# Side-chain swaps in an antibody Fv against methionine–tRNA ligase

The target was a methionine–tRNA ligase from the Patescibacteria group, possibly a single domain of the enzyme that loads methionine onto its tRNA.

Target sequence: MTIKQKPNVSYDDFLKLDLRVGTIVSADDLENSNKLIKMIVDDGGDKRQIIAGIKKQYKVEDLVGKQVVFIANLEPREIAGLVSNGMILASHTGDDLPVVLIPERAVPDGSQIS

Starting Fv: VH: EVQLQQSGPELVQPGASVKISCKTSGYTFTDDYMHWVKQSHGKSLEWIGGIDPEDGEASYKQSFKDKATLTVDKSSSTAYMELNSLTSEDSAVYYCATGLFGYWGQGTLVTVSA VL: DILLTQSPAILSVSPGERVSFSCRASQSLSGYFHWFQQRINGSPRLLIEYVNKLRSGIPSRFSGSGSGTDFTLTINSVESEDIADYYCQQFLDIVKTFGSGTKLEIK

This is the structural model for those sequences.
């Protein structure tokens, strides 16, 4: 399916996004969810809890140690009653099945993305 | 502006049920968690439960699992709480609140007459 | 459930005085902690999020501090509009809990 291009944004608007690389240092299944995984992401300075709907694509053991691309300055949300601080970036494979974005090779945690 | 508008006061008999509504505006209803809180005599605040409007999954404080049922209607951006088998101990003001408790409804007084 | 103990139950002060509200948790909260204000006939209003982050629109005379299990809300110069009940809250777990509240009175 072809997705229409969103309206243009200014370069200044893009610069507002704090996109970084972080390492998933822990991951836990949520008992009452068939889609959500709770993760702690370390960006070299802070560890933060992120909740994501990737359980159908990933097992917790496949996530720990993985570097991911995430947005650090998204407003916190409650997901399944737990705080989520940021969002791991993922693609969808056409059936709305997310695939996480990772750096092509290892980089320092906290590396900025532009 | 974010607004949570609750249904009006209820005077009910013991053993009856009541359904309180919380109509939202000023944000995307399915993007934020919804909490319900009881306040007896205007002093104690007690969390009843919460619901994720995206999938309708609810969590409850154990003492309210047999008392309260939380639902949502996405098409009207409205959350509901039904209280069953009412007793005088259920007389209170009941609030809805957004995720992370950033915004609150005006409260609904429920009075259970002996 | 995580127990929150607020003290004192009532604070009675004169306008312009500094006042502090105490809240103690039964376990460490890792910063998942809020303060609320509730004026008479009003709904609770989020004052301070995450221990010490002042909510937009809240006067700078309000501040929060603490860590672990001990938390403090401070008003550095009380004004008459600050007459209210003040509640602490933890949201570390799925089950949320509140303190019993502290009533602020102005002499």
């Amino acid at each position: 399916m072809t997705i229409k291009q969103k309206p243009n944004v200014s370069y200044d608007d893009f610069l507002k996004l704090d996109l970084r690389v972080g390492t998933i240092v822990s991951a836990d299944d949520l008992e009452n969810s068939n889609k959500l995984i709770k993760m702690i992401v370390d960006d070299g300075g802070d560890k933060r809890q992120i909740i994501a709907g990737i359980k159908k694509q990933y097992k917790v053991e496949d996530l720990v140690g993985k570097q991911v691309v995430f947005i650090a300055n998204l407003e916190p949300r409650e997901i399944a009653g737990l705080v989520s601080n940021g969002m791991i970036l993922a693609s969808h494979t056409g059936d709305d099945l997310p695939v996480v974005l990772i750096p092509e090779r290892a980089v320092p945690d906290g590396s900025q993305i532009s | 502006e974010v607004q949570l508008q609750q249904s009006g006061p209820e005077l009910v008999q013991p053993g009856a049920s009541v359904k309180i509504s919380c109509k939202t505006s000023g944000y995307t209803f399915t993007d934020d968690y919804m909490h319900w809180v009881k306040q007896s005599h205007g002093k104690s605040l007690e969390w009843i439960g919460g619901i994720d409007p995206e999938d309708g999954e609810a969590s409850y404080k154990q003492s309210f699992k047999d008392k309260a049922t939380l639902t949502v209607d996405k098409s009207s951006s409205t959350a509901y709480m039904e209280l069953n088998s009412l007793t005088s101990e259920d007389s209170a003001v009941y609030y809805c609140a957004t995720g992370l408790f950033g915004y609150w409804g005006q409260g609904t007084l429920v009075t259970v007459s002996a | 459930d995580i127990l929150l103990t607020q003290s004192p139950a009532i604070l009675s002060v004169s306008p312009g005085e500094r006042v502090s509200f105490s809240c103690r948790a039964s376990q460490s909260l890792s910063g998942y902690f809020h303060w609320f204000q509730q004026r008479i006939n009003g709904s609770p209003r989020l004052l301070i999020e995450y221990v010490n982050k002042l909510r937009s629109g809240i006067p700078s005379r309000f501040s929060g501090s603490g860590s672990g299990t001990d938390f403090t809300l401070t008003i550095n110069s009380v004004e008459s509009e600050d007459i209210a009940d003040y509640y602490c809250q933890q949201f570390l777990d799925i089950v949320k809990t509140f303190g019993s509240g502290t009533k602020l009175e102005i002499k």

Every structure and binding outcome here came from prediction, and none was measured. Numbering runs sequentially along each chain, and residues without a chain label belong to the target.

The starting site was a stretch of strand and loop from P76 to N85. Its acidic E78 formed a salt bridge with light-chain K96 and hydrogen bonds with heavy-chain H35 and the backbone of heavy-chain L100. Nearby, light-chain Y32 and F91 lay against V83, and light-chain I94 against L82. Each mutant was built from and compared with the template, the best design up to that point.

## Light-chain Y50N and K96S

The first mutant swapped light-chain Y to N at position 50 and K to S at position 96, and was predicted to bind far more loosely. No reliable complex emerged. The tyrosine had only grazed P76, V83 and N85, whereas the lysine had paired with E78 and bonded to the G81 backbone. Serine lacks that charge and reach, though either swap could have been responsible.

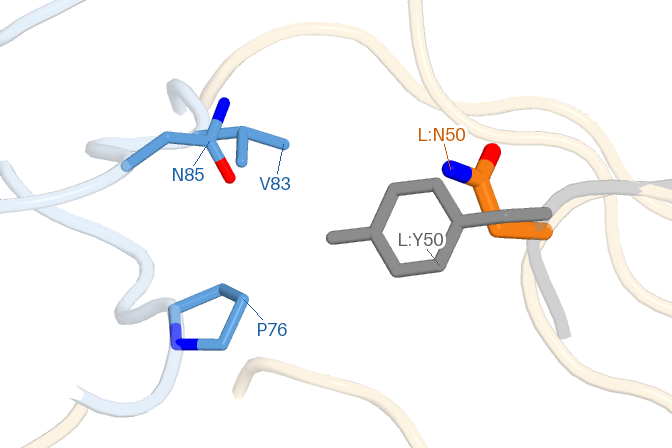
Light-chain Y50N overlaid on the template's pose near P76, V83 and N85, with the old side chain gray, the new one orange and the target blue. Dashes in these pictures mark polar contacts in a single prediction; the text follows the consensus of the predictions, so the two can differ.

## Light-chain I94R

Swapping light-chain I to R at position 94 made essentially no difference to predicted binding. Arginine kept the contact with L82, added G81, and hydrogen-bonded to the backbones of E31 and A80. The cost of confining a flexible, charged side chain may have offset these bonds. The template stayed.

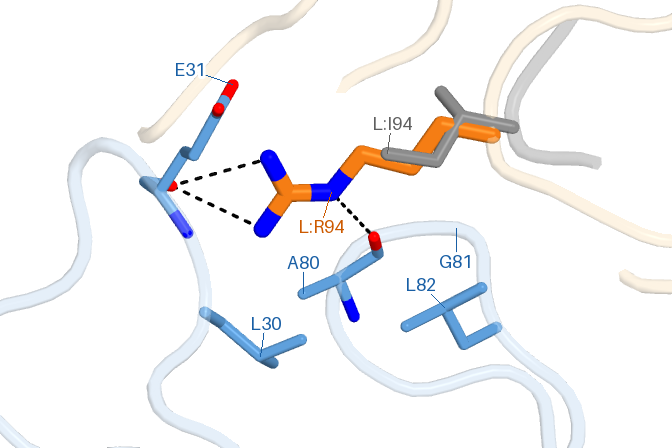
Light-chain I94R beside L30, E31, A80, G81 and L82.

## Heavy-chain G99E and light-chain Y50Q

The mutant with heavy-chain G to E at position 99 and light-chain Y to Q at position 50 was a far weaker binder in the model. It could not be placed reliably on the target. The glycine had just brushed E78, so glutamate there might repel it, while glutamine removed the ring near P76 and V83. The two effects could not be separated.

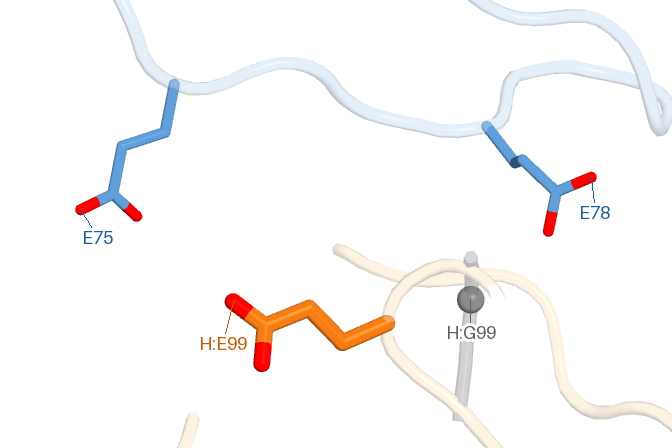
Heavy-chain G99E overlaid on the template's pose near E75 and E78.

## Light-chain Y50F and F91I

Swapping light-chain Y to F at position 50 and F to I at position 91 enhanced predicted affinity. Where tyrosine had made glancing contact, phenylalanine settled against P76 and V83, and the isoleucine preserved its predecessor's contact with V83. A ring without a hydroxyl plausibly suited this nonpolar patch, although neither swap was tested alone. This mutant became the template.

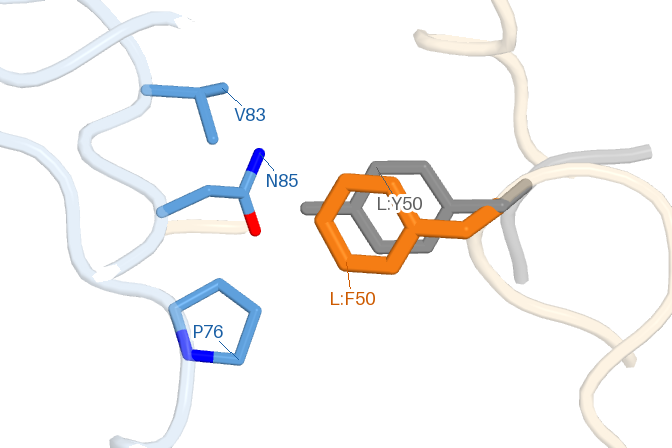
Light-chain Y50F beside P76, V83 and N85.

## Light-chain Y32I and I94L

The computed effect of light-chain Y to I at position 32, with I to L at position 94, was detrimental. The new isoleucine touched Q49 and V83 but could not replace the tyrosine's hydrogen bond to N85. The leucine rested against G81 instead of L82, and heavy-chain Y33 lost contact with A80. Both swaps were discarded.

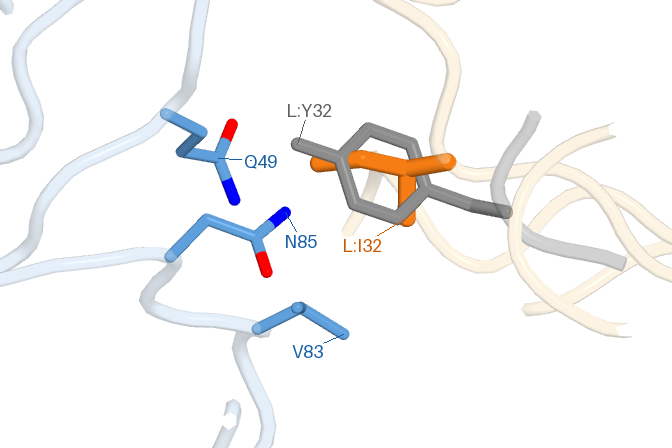
Light-chain Y32I beside Q49, V83 and N85.

## Heavy-chain L100I

Heavy-chain L to I at position 100, in CDR-H3, gave a looser predicted binder. The contact with P76 and the backbone hydrogen bond to E78 survived, but the side chain traded its packing against E78 for R77. Isoleucine branches closer to the backbone than leucine, a shape that apparently fitted this template less well.

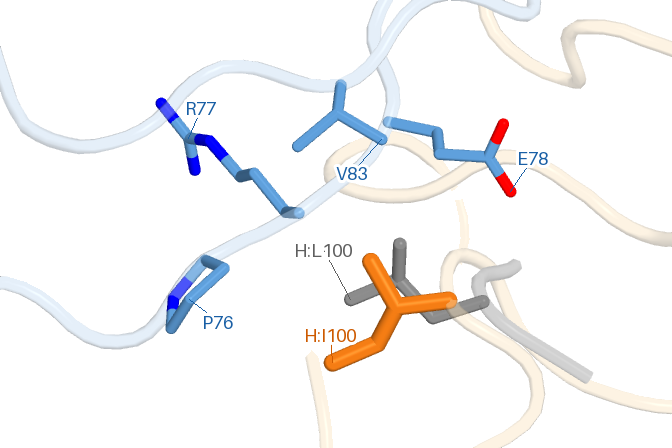
Heavy-chain L100I beside P76, R77, E78 and V83.

## Light-chain Y32I

On its own, light-chain Y to I at position 32 brought a loss in predicted binding. Isoleucine again met Q49 and V83 while giving up the hydrogen bond to N85. This swap was therefore harmful without the one at light-chain position 94, suggesting that hydrophobic bulk could not replace a hydroxyl-bearing ring.

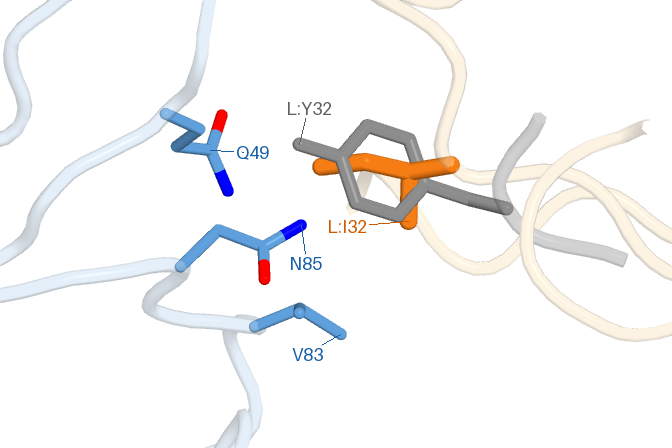
The single swap light-chain Y32I near Q49, V83 and N85.

## Heavy-chain G99S and light-chain K96R

The mutant combining heavy-chain G to S at position 99 with light-chain K to R at position 96 was predicted to be weaker than the template. Serine added a hydrogen bond to E78, and arginine retained the lysine's bonds to E78 and the G81 backbone. Light-chain Y32 gained packing against N85, while heavy-chain Y33 left A80. These contacts did not readily explain the decline.

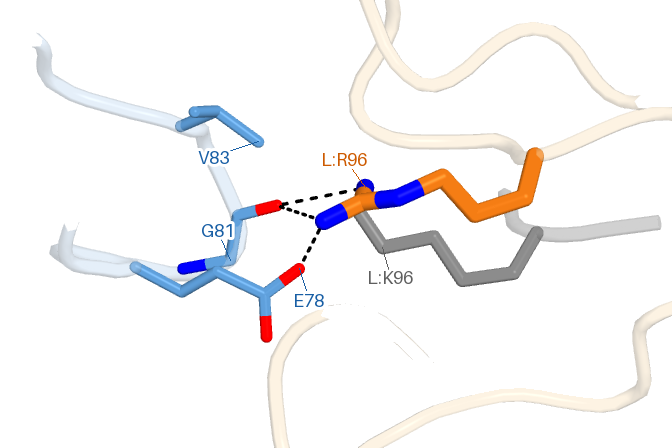
Light-chain K96R beside E78, G81 and V83.

## Light-chain F50M and I94S

Swapping light-chain F to M at position 50 and I to S at position 94 sharply reduced modelled affinity. Methionine only skimmed V83, where phenylalanine had covered both it and P76. Serine replaced the isoleucine's hold on L82 with faint contacts to G81 and L82. Two nonpolar contacts thus weakened together, and both may have mattered.

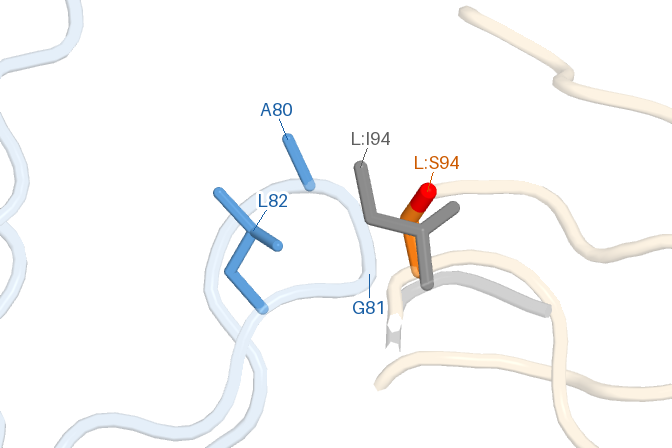
Light-chain I94S beside A80, G81 and L82.

## Light-chain I91S and I94F

The predicted effect of light-chain I to S at position 91, with I to F at position 94, was strongly detrimental. Serine scarcely reached V83, which the isoleucine had pressed against. Phenylalanine, despite its size, only brushed A80, G81 and L82. A larger hydrophobic side chain did not guarantee closer packing, and the template was retained.

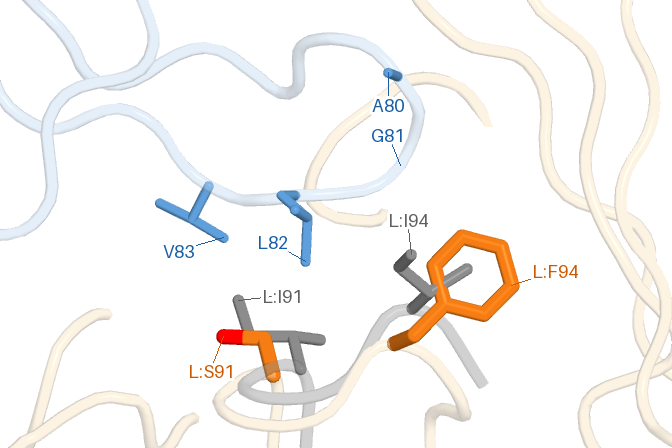
Light-chain I94F and I91S beside A80, G81, L82 and V83.

## Heavy-chain D32E and light-chain S30F

Heavy-chain D to E at position 32, with light-chain S to F at position 30, produced a tighter predicted binder. Neither acidic residue made steady contact with the target, nor had the serine. Phenylalanine, however, reached I40 and K47, whose hydrocarbon portions can support a ring.

Light-chain Y32 also spread onto R48 and Q49. Heavy-chain Y33 exchanged packing against A80 for a hydrogen bond to the G81 backbone, and heavy-chain L100 lost its backbone bond to E78. The wider footprint seemed the likeliest source of the gain, and both swaps entered the template.

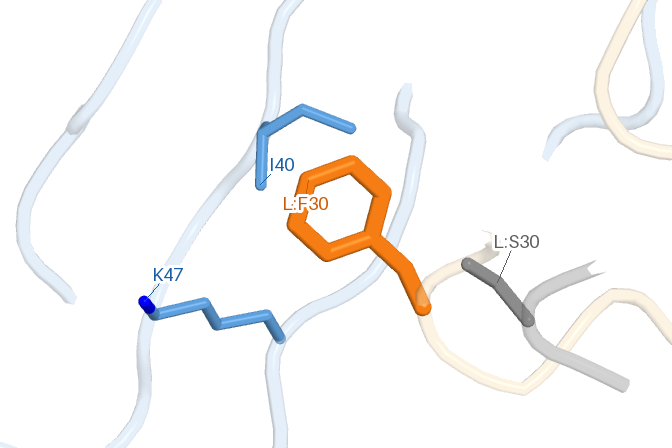
Light-chain S30F beside I40 and K47.

## Light-chain L92S and D93N

Light-chain L to S at position 92 and D to N at position 93 together caused a loss in computed binding. The leucine's backbone hydrogen bond to Q49 disappeared, while asparagine remained as marginal to G81 and L82 as aspartate had been. Heavy-chain L100 regained its bond to E78 and touched R77, but left V83. Heavy-chain Y33 lost its bond to G81, and light-chain Y32 left R48. Such scattered changes suggested a shift in how the Fv sat.

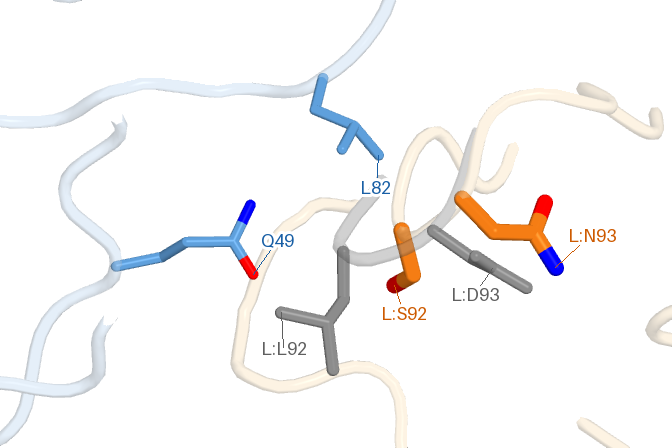
Light-chain D93N and L92S near Q49 and L82.

## Heavy-chain L100I

Made in the current template, heavy-chain L to I at position 100 gave a stronger predicted binder. Isoleucine kept the leucine's contacts with P76, E78 and V83 and added R77, while heavy-chain Y33 gained a hydrogen bond to the A80 backbone. Earlier, the same swap had reached R77 at the expense of E78. The intervening swaps had presumably altered the fit enough to allow both. This mutant became the template.

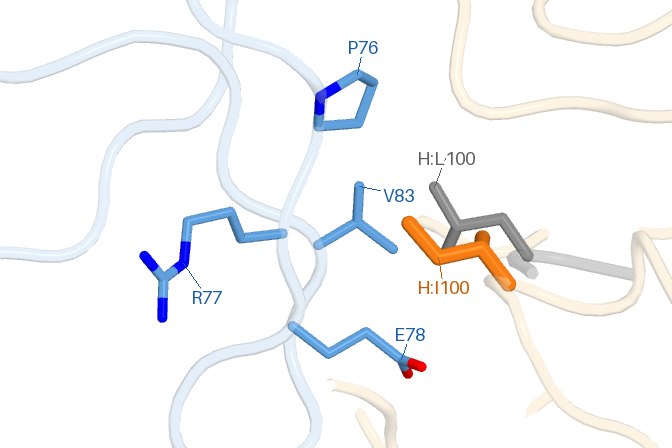
Heavy-chain L100I among P76, R77, E78 and V83.

## Light-chain F30S

Reverting light-chain F to S at position 30 greatly reduced predicted affinity. Serine lost I40 and only grazed K47. The hydrogen bonds from heavy-chain Y33 to A80 and from light-chain L92 to Q49 also vanished, as did the contact of light-chain Y32 with R48. A restored salt bridge between light-chain K96 and E78 did not compensate. This single swap showed how much the template depended on the phenylalanine.

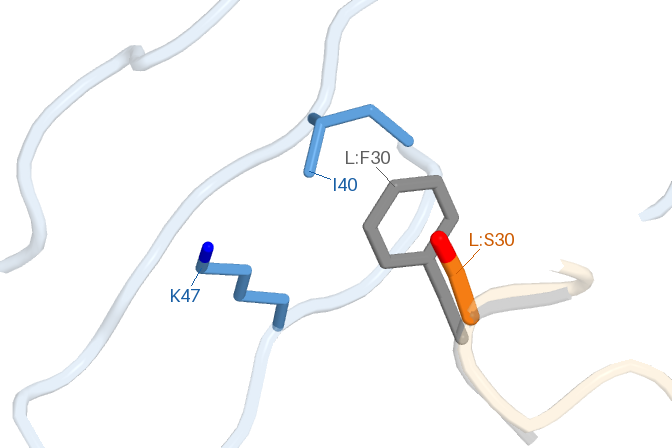
Light-chain F30S beside I40 and K47.

## Heavy-chain I100S

The modelled effect of heavy-chain I to S at position 100 was severely detrimental. Isoleucine had spanned P76, R77, E78 and V83, whereas serine held none of them steadily. Heavy-chain Y33 lost its bond to A80, and light-chain F50 slipped off V83. Nonpolar bulk here appeared to support neighboring contacts as well as its own.

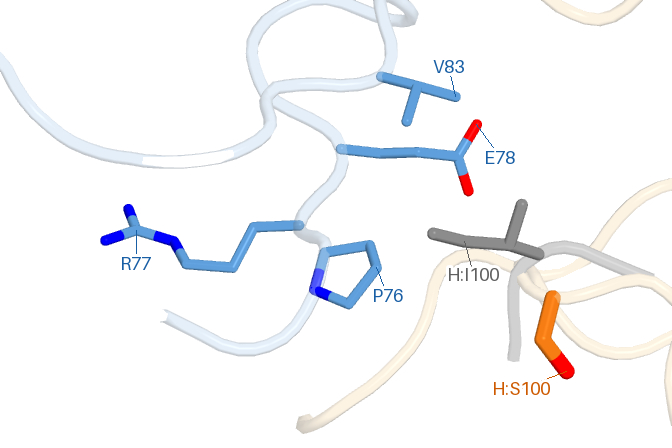
Heavy-chain I100S beside P76, R77, E78 and V83.

## Light-chain Y32T and I91W

Light-chain Y to T at position 32, with I to W at position 91, yielded a much looser predicted binder. The tyrosine had lain across R48, Q49, V83 and N85, hydrogen-bonding to N85 and the Q49 backbone. Threonine kept only V83. Tryptophan retained V83 and added E78, but heavy-chain I100 lost both, perhaps crowded out by the large ring. A new contact between light-chain F50 and N85 did not make up the deficit.

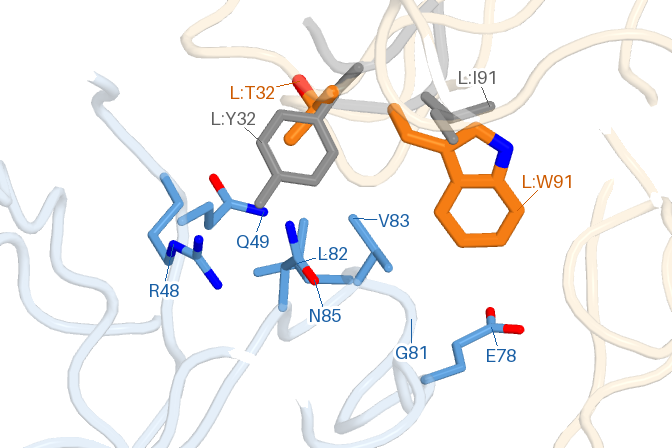
Light-chain Y32T and I91W amid R48, Q49, E78, G81, L82, V83 and N85.

## Light-chain F50L and K96T

Swapping light-chain F to L at position 50 and K to T at position 96 brought a large loss in predicted binding. Neither replacement touched the target steadily, removing the ring's contacts with P76 and V83 and the lysine's bond to the G81 backbone. Heavy-chain H35 gained packing against E78, but heavy-chain Y33 lost its bonds to A80 and G81, and heavy-chain I100 left R77. Both new side chains may have been too short.

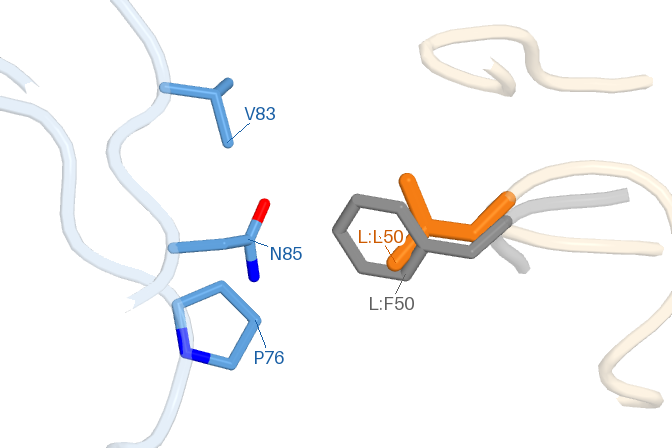
Light-chain F50L beside P76, V83 and N85.

## The final design and the target's preferences

The best design carried heavy-chain D32E and L100I with light-chain S30F, Y50F and F91I. It had a confidently modelled interface and was predicted to bind far better than the starting Fv.

Final Fv: VH: EVQLQQSGPELVQPGASVKISCKTSGYTFTDEYMHWVKQSHGKSLEWIGGIDPEDGEASYKQSFKDKATLTVDKSSSTAYMELNSLTSEDSAVYYCATGIFGYWGQGTLVTVSA VL: DILLTQSPAILSVSPGERVSFSCRASQSLFGYFHWFQQRINGSPRLLIEFVNKLRSGIPSRFSGSGSGTDFTLTINSVESEDIADYYCQQILDIVKTFGSGTKLEIK

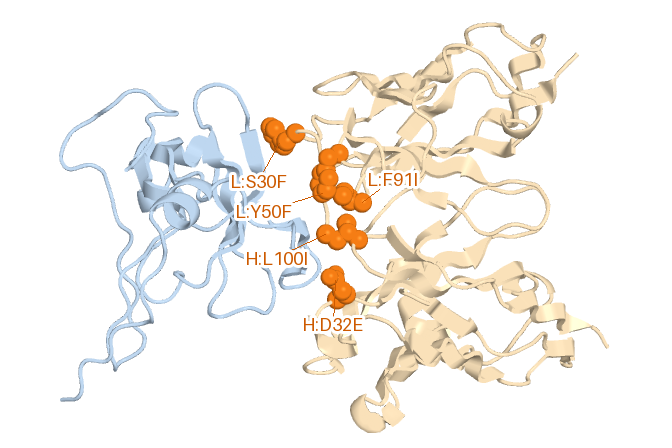
The whole final complex, with the target pale blue, the binder pale orange and side chains that differ from the start as orange spheres.

The predictions favored nonpolar cover over P76 and V83, shared among heavy-chain I100 and light-chain F50 and I91. The choice between leucine and isoleucine at heavy-chain position 100 depended on the rest of the design. They also favored phenylalanine at light-chain position 30, against I40 and K47, and tyrosine at light-chain position 32, combining broad packing with hydrogen bonds to Q49 and N85.

The polar contacts came from heavy-chain H35 to E78, heavy-chain Y33 to the A80 and G81 backbones, light-chain K96 to the G81 backbone, and the light-chain L92 backbone to Q49. Light-chain position 94 accepted either isoleucine or arginine against L82.

The clearest swaps to avoid were serine at light-chain position 30 or heavy-chain position 100, and isoleucine at light-chain position 32. Removing the ring at light-chain position 50, replacing light-chain K96 or enlarging heavy-chain G99 also fared poorly, though only in paired swaps. Overall, the predictions favored well-fitted packing over simply adding hydrogen bonds.